Interviewer: The binder covers a surface of helices and loops on a GNAT family N-acetyltransferase from Corynebacterium hindlerae.

The target sequence is MLVAQLDDLTPRQVWELLKLRVDVFVVEQHCPYQEIDSIDLTAMHILAYDGPLVGYARVYAEEGVWHLGRLCVGKQARGTGLAQEIMHRALQLCDGPVHLTAQTPLVSWYEAFGFEVSGEEFDWDGIPHTPMRKKFLR

The starting antibody Fv is VH: EVQLVESGGGLVQPGGSLRLSCATSGYTSDDDDTHWMRQAPGKGLEWVAGIDSDDDETSYADSVKGRFTISVDKSKNTLYLQMNSLRAEDTAVYYCAREPYPPYTPYLPYFDVWGQGTLVTVSS VL: DIQMTQSPSSLSASVGDRVTITCRASQDNPLALNWYQQKPGKAPKLLIYYAKALESGVPSRFSGSGSGTDYTLTISSLQPEDFATYYCQQFQNGKFTFGAGTKVEIK

Numbering is sequential along each chain. What does that surface offer?

Designer: A hydrophobic patch around target F25, L106 and W109, bordered by polar Q29 and basic K75 and R78. Every structure and outcome here is computed, and none is measured.

Interviewer: What happens with heavy-chain D33Q and light-chain N29T?

Designer: Predicted affinity is lower, so the parent sequence stays. Heavy-chain D33 forms a salt bridge with target K75, while light-chain N29 only grazes target Q84. The mutant cannot be placed reliably. Losing the charge may matter, but neither substitution is tested alone.

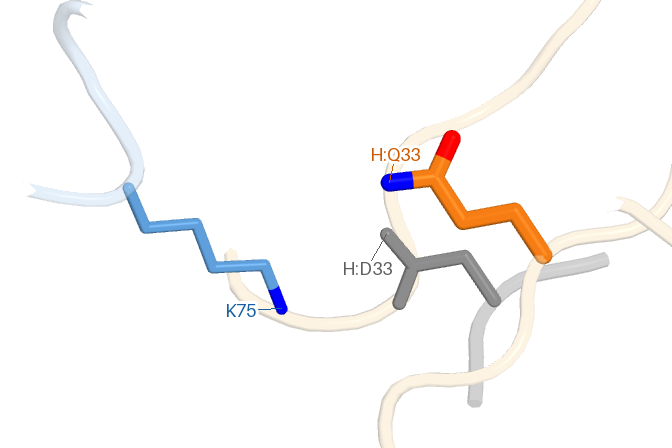
Heavy-chain D33Q beside target K75, with the old side chain gray, the new one orange and target residues blue. Dashes in these pictures mark polar contacts in a single prediction; a bond that most other predictions lack is treated as absent in the text.

Interviewer: How about heavy-chain Y104P and T105I, in CDR-H3?

Designer: Predicted affinity is higher, and this becomes the parent sequence. The tyrosine rests against target Q103 and P105, whereas the proline makes no consistent contact. The threonine touches target F25 and C72 and hydrogen-bonds to Q29 and Q103; isoleucine instead lies against V24, F25 and Q29. A nonpolar side chain plausibly suits that patch, and proline may stiffen the loop, though the two share the credit. The gain comes despite losing the heavy-chain D33 salt bridge.

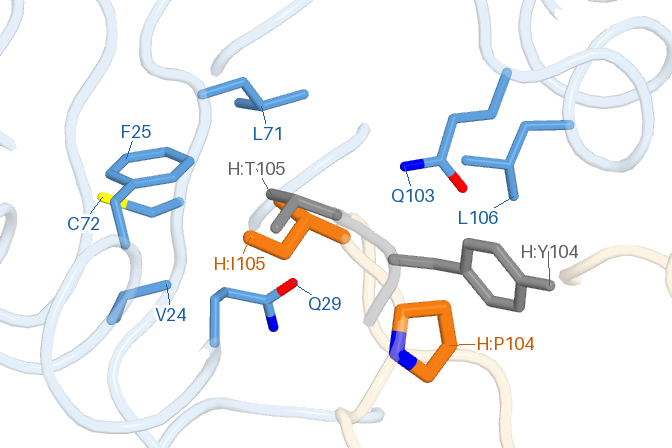
Heavy-chain Y104P and T105I among target V24, F25, Q29 and Q103.

Interviewer: And heavy-chain D52S with light-chain Y49I?

Designer: Predicted affinity is about the same, and the parent sequence is kept. Serine gives up the salt bridge to target K75, and isoleucine only brushes target P105, where tyrosine sits snugly. Neither original contact seems essential here.

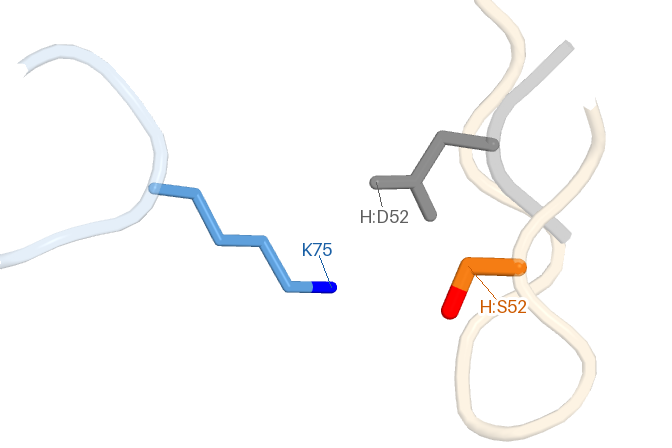
Heavy-chain D52S next to target K75.

Interviewer: What do heavy-chain S29F and light-chain P30D do?

Designer: They give lower predicted affinity and are dropped. Heavy-chain position 29 has no lasting target contact either way. Light-chain P30 hydrogen-bonds through its backbone to target Q84, while the aspartate bonds to the backbone of L82, A83 and Q84. However, light-chain F91 and N93 lose their hold on target G79, which may offset the new bonds.

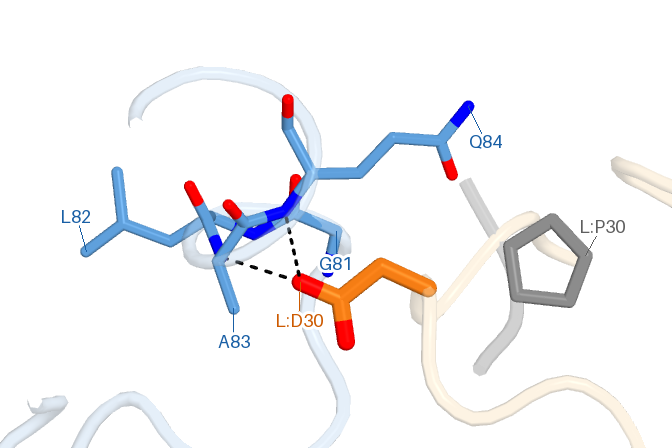
Light-chain P30D by target G81, L82, A83 and Q84, with the old binder overlaid on the new pose.

Interviewer: What about heavy-chain Y107L with light-chain P30L?

Designer: Predicted affinity is much lower. In the parent sequence, the tyrosine lies against target R78 and the proline's backbone bonds to Q84. The mutant has no dependable binding pose. Aromatic rings pair well with arginine, so leucine may be a poor replacement, but either substitution could be responsible.

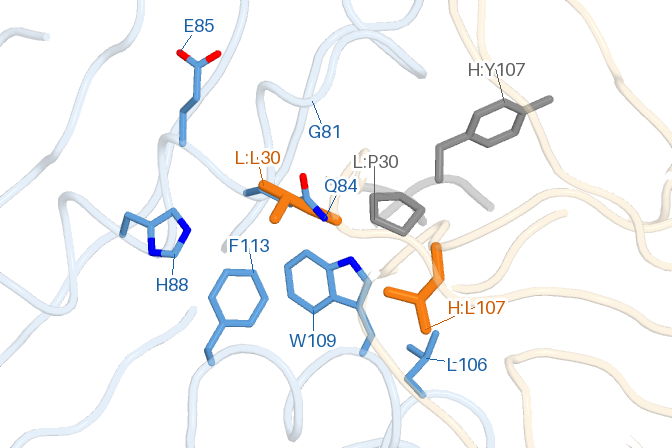
Light-chain P30L and heavy-chain Y107L, overlaid on the parent pose, with target Q84, L106 and W109.

Interviewer: How does heavy-chain P106L fare?

Designer: It has higher predicted affinity and is carried into the parent sequence. Both proline and leucine touch target W109, but the pose shifts. Heavy-chain I105 leaves target V24 and F25 for L71, C72, L106 and W109. The backbone of heavy-chain P102 now bonds to target Q29, and that of P103 switches from Q29 to R78. Removing the proline ring may let the loop settle differently while keeping a hydrophobic partner for the tryptophan.

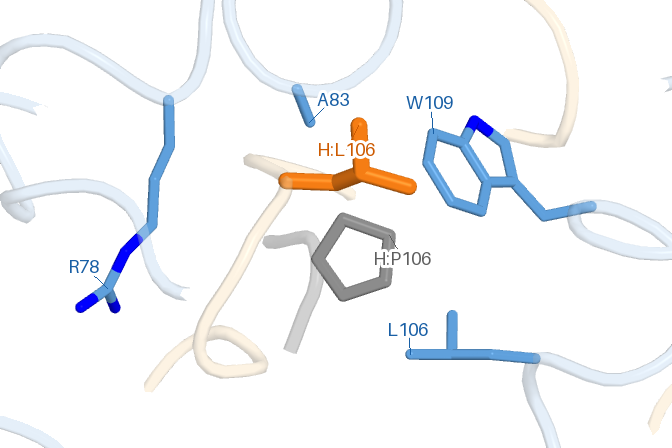
Heavy-chain P106L near target R78, A83, L106 and W109.

Interviewer: What comes of heavy-chain P103F and light-chain K52R?

Designer: Far lower predicted affinity. The proline touches target L106 and its backbone bonds to R78, while the lysine hardly reaches target S108. The mutant's placement is too uncertain to describe new contacts.

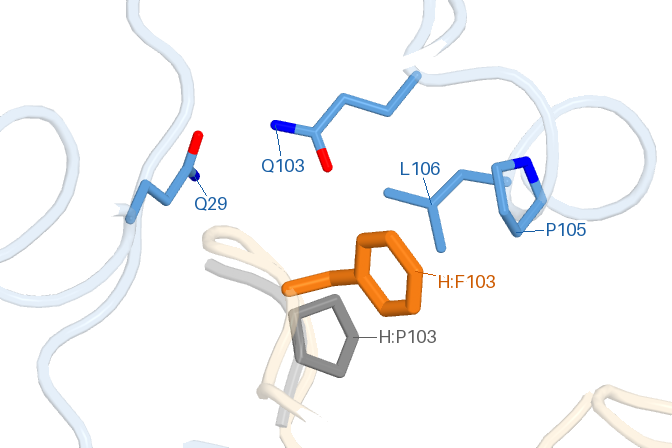
Heavy-chain P103F with target Q29, Q103, P105 and L106.

Interviewer: And heavy-chain P103F alone?

Designer: Again predicted affinity is much lower, with no trustworthy pose, so this substitution suffices for the loss. Phenylalanine may be too bulky beside target L106, or the loop may need proline to aim its backbone at R78.

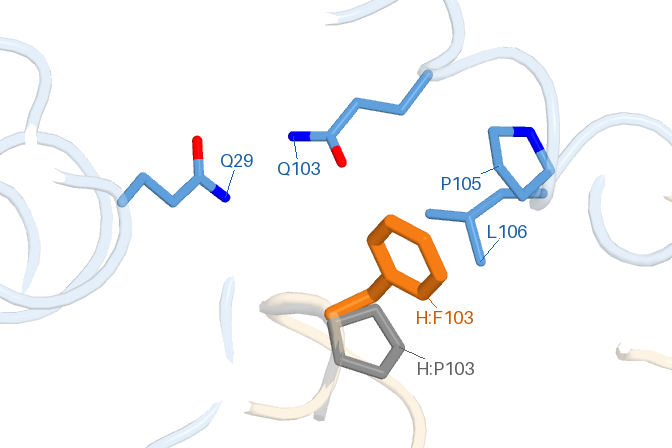
Heavy-chain P103F near target Q29, Q103, P105 and L106.

Interviewer: What if light-chain K52R is paired with light-chain A53T?

Designer: That mutant's predicted affinity is far lower. Arginine gains a firmer contact with target S108 and a salt bridge to E111, and threonine touches target P105 just as alanine does. Heavy-chain P102 loses its backbone bond to target Q29, but the contacts do not clearly explain so large a drop.

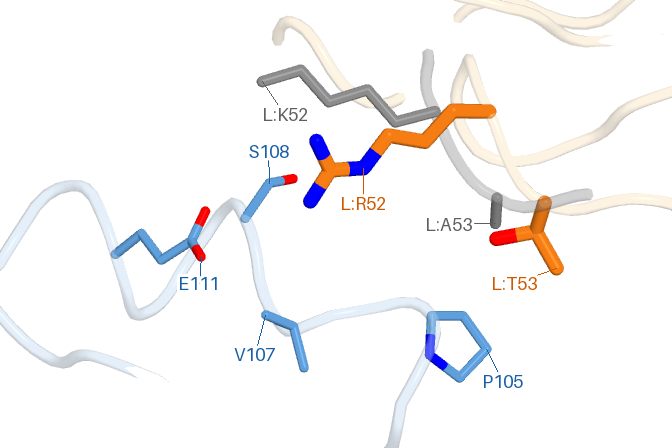
Light-chain K52R and A53T by target P105, S108 and E111.

Interviewer: How do heavy-chain S29F and P102L turn out?

Designer: Predicted affinity is a great deal lower. The serine has no regular target contact, while the proline's backbone bonds to target Q29. No convincing pose emerges, and this pair alone cannot separate the two effects.

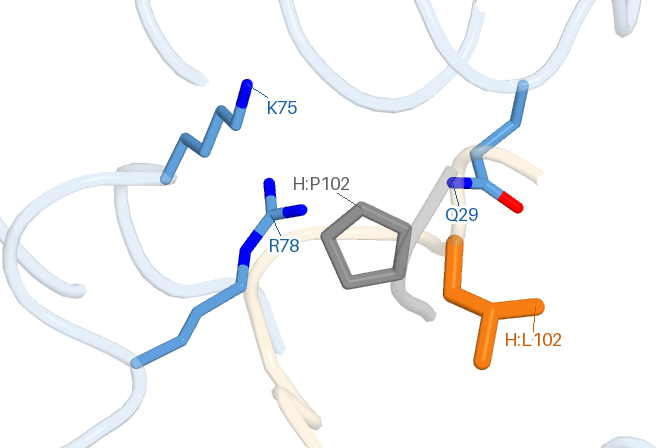
Heavy-chain P102L, overlaid on the parent pose, near target Q29, K75 and R78.

Interviewer: What does heavy-chain D55S do?

Designer: It leaves predicted affinity essentially unchanged and is not adopted. Neither side chain engages the target consistently, which probably explains the tolerance, although heavy-chain P102 picks up a contact with target K75.

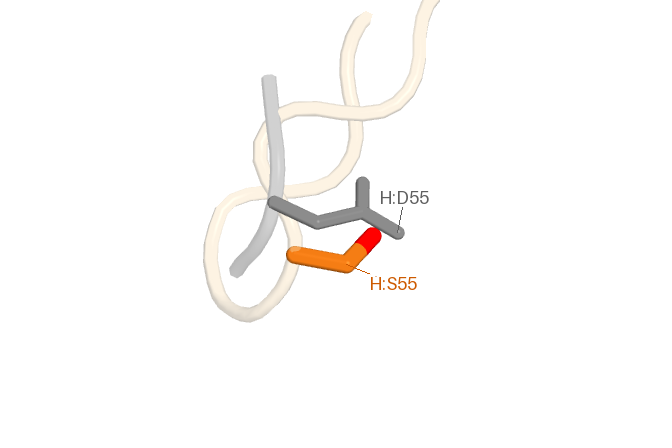
Heavy-chain D55S, with no target residue close enough to draw.

Interviewer: And heavy-chain P104N with light-chain Y49W?

Designer: Much lower predicted affinity follows. Since the pose shift, this proline nestles against target F25 and Q29, with backbone bonds to V73 and R78. The tyrosine rests on target P105. The mutant has no reliable placement; asparagine may loosen the loop, or tryptophan may crowd its neighbors.

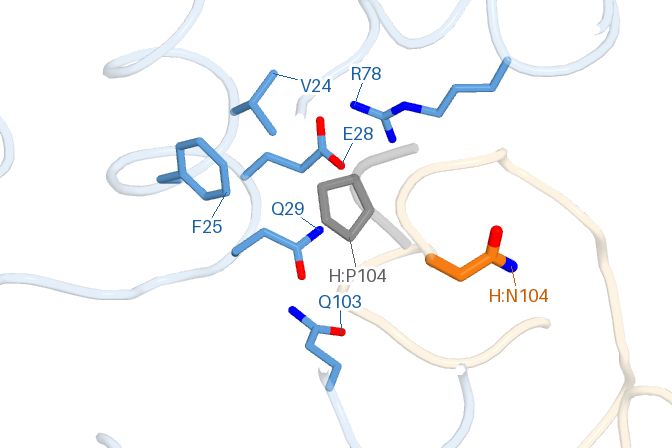
Heavy-chain P104N, overlaid on the parent pose, among target V24, F25, Q29 and R78.

Interviewer: What about heavy-chain P104E with light-chain Y50F?

Designer: For this mutant, predicted affinity is far lower, and the pose is unresolved. Glutamate replaces the proline beside target F25 with a flexible, charged side chain, while phenylalanine removes the hydroxyl from a ring touching target P105 and L106. Both polar replacements at heavy-chain position 104 suggest a preference for proline, though neither is isolated.

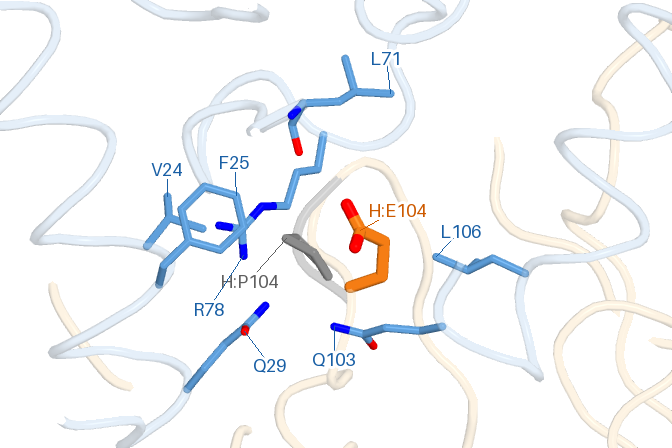
Heavy-chain P104E with target V24, F25, Q29 and R78.

Interviewer: What happens with heavy-chain P102L by itself?

Designer: Predicted affinity is much lower, again without a credible pose, so the earlier loss does not require heavy-chain S29F. The proline bonds to target Q29 through its backbone, suggesting that its value lies in shaping the loop.

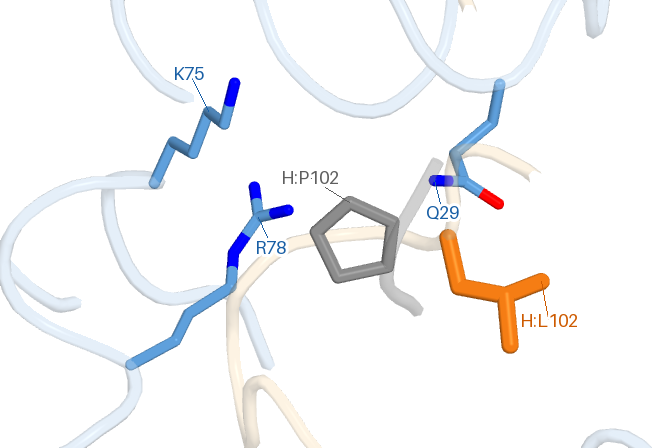
Heavy-chain P102L, overlaid on the parent pose, beside target Q29, K75 and R78.

Interviewer: Which design is best overall?

Designer: The one carrying heavy-chain Y104P, T105I and P106L. Its predicted affinity is far higher than the starting design's, though confidence in its interface is only moderate.

Its sequence is VH: EVQLVESGGGLVQPGGSLRLSCATSGYTSDDDDTHWMRQAPGKGLEWVAGIDSDDDETSYADSVKGRFTISVDKSKNTLYLQMNSLRAEDTAVYYCAREPYPPPILYLPYFDVWGQGTLVTVSS VL: DIQMTQSPSSLSASVGDRVTITCRASQDNPLALNWYQQKPGKAPKLLIYYAKALESGVPSRFSGSGSGTDYTLTISSLQPEDFATYYCQQFQNGKFTFGAGTKVEIK

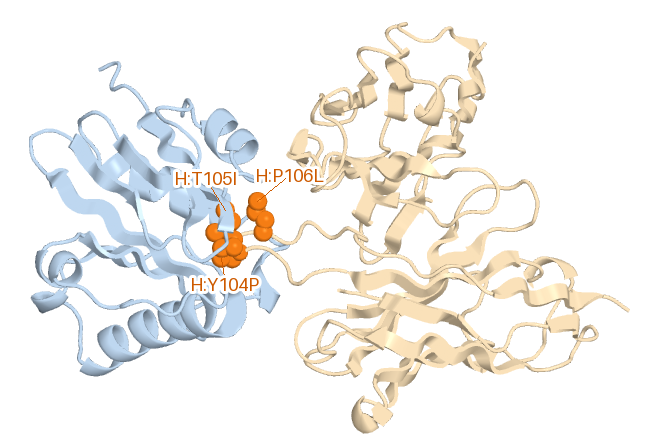
The final complex, with the target pale blue, the binder pale orange and the substituted side chains as orange spheres.

Interviewer: So what does this target want from a binder?

Designer: The predictions favor a CDR-H3 with prolines at heavy-chain positions 102 to 104, presenting backbone to target Q29, V73 and R78. Hydrophobic heavy-chain I105 and L106 follow, meeting target W109, with Y107 against R78. Light-chain Y49, Y50 and A53 cover target P105. Heavy-chain D52 and D54 pair with target K75, although D52 appears replaceable.

They disfavor leucine at heavy-chain position 102, phenylalanine at 103 and, less certainly, polar residues at 104. Extra salt bridges or hydrogen bonds at the rim do not ensure higher predicted affinity, especially when existing backbone bonds are lost.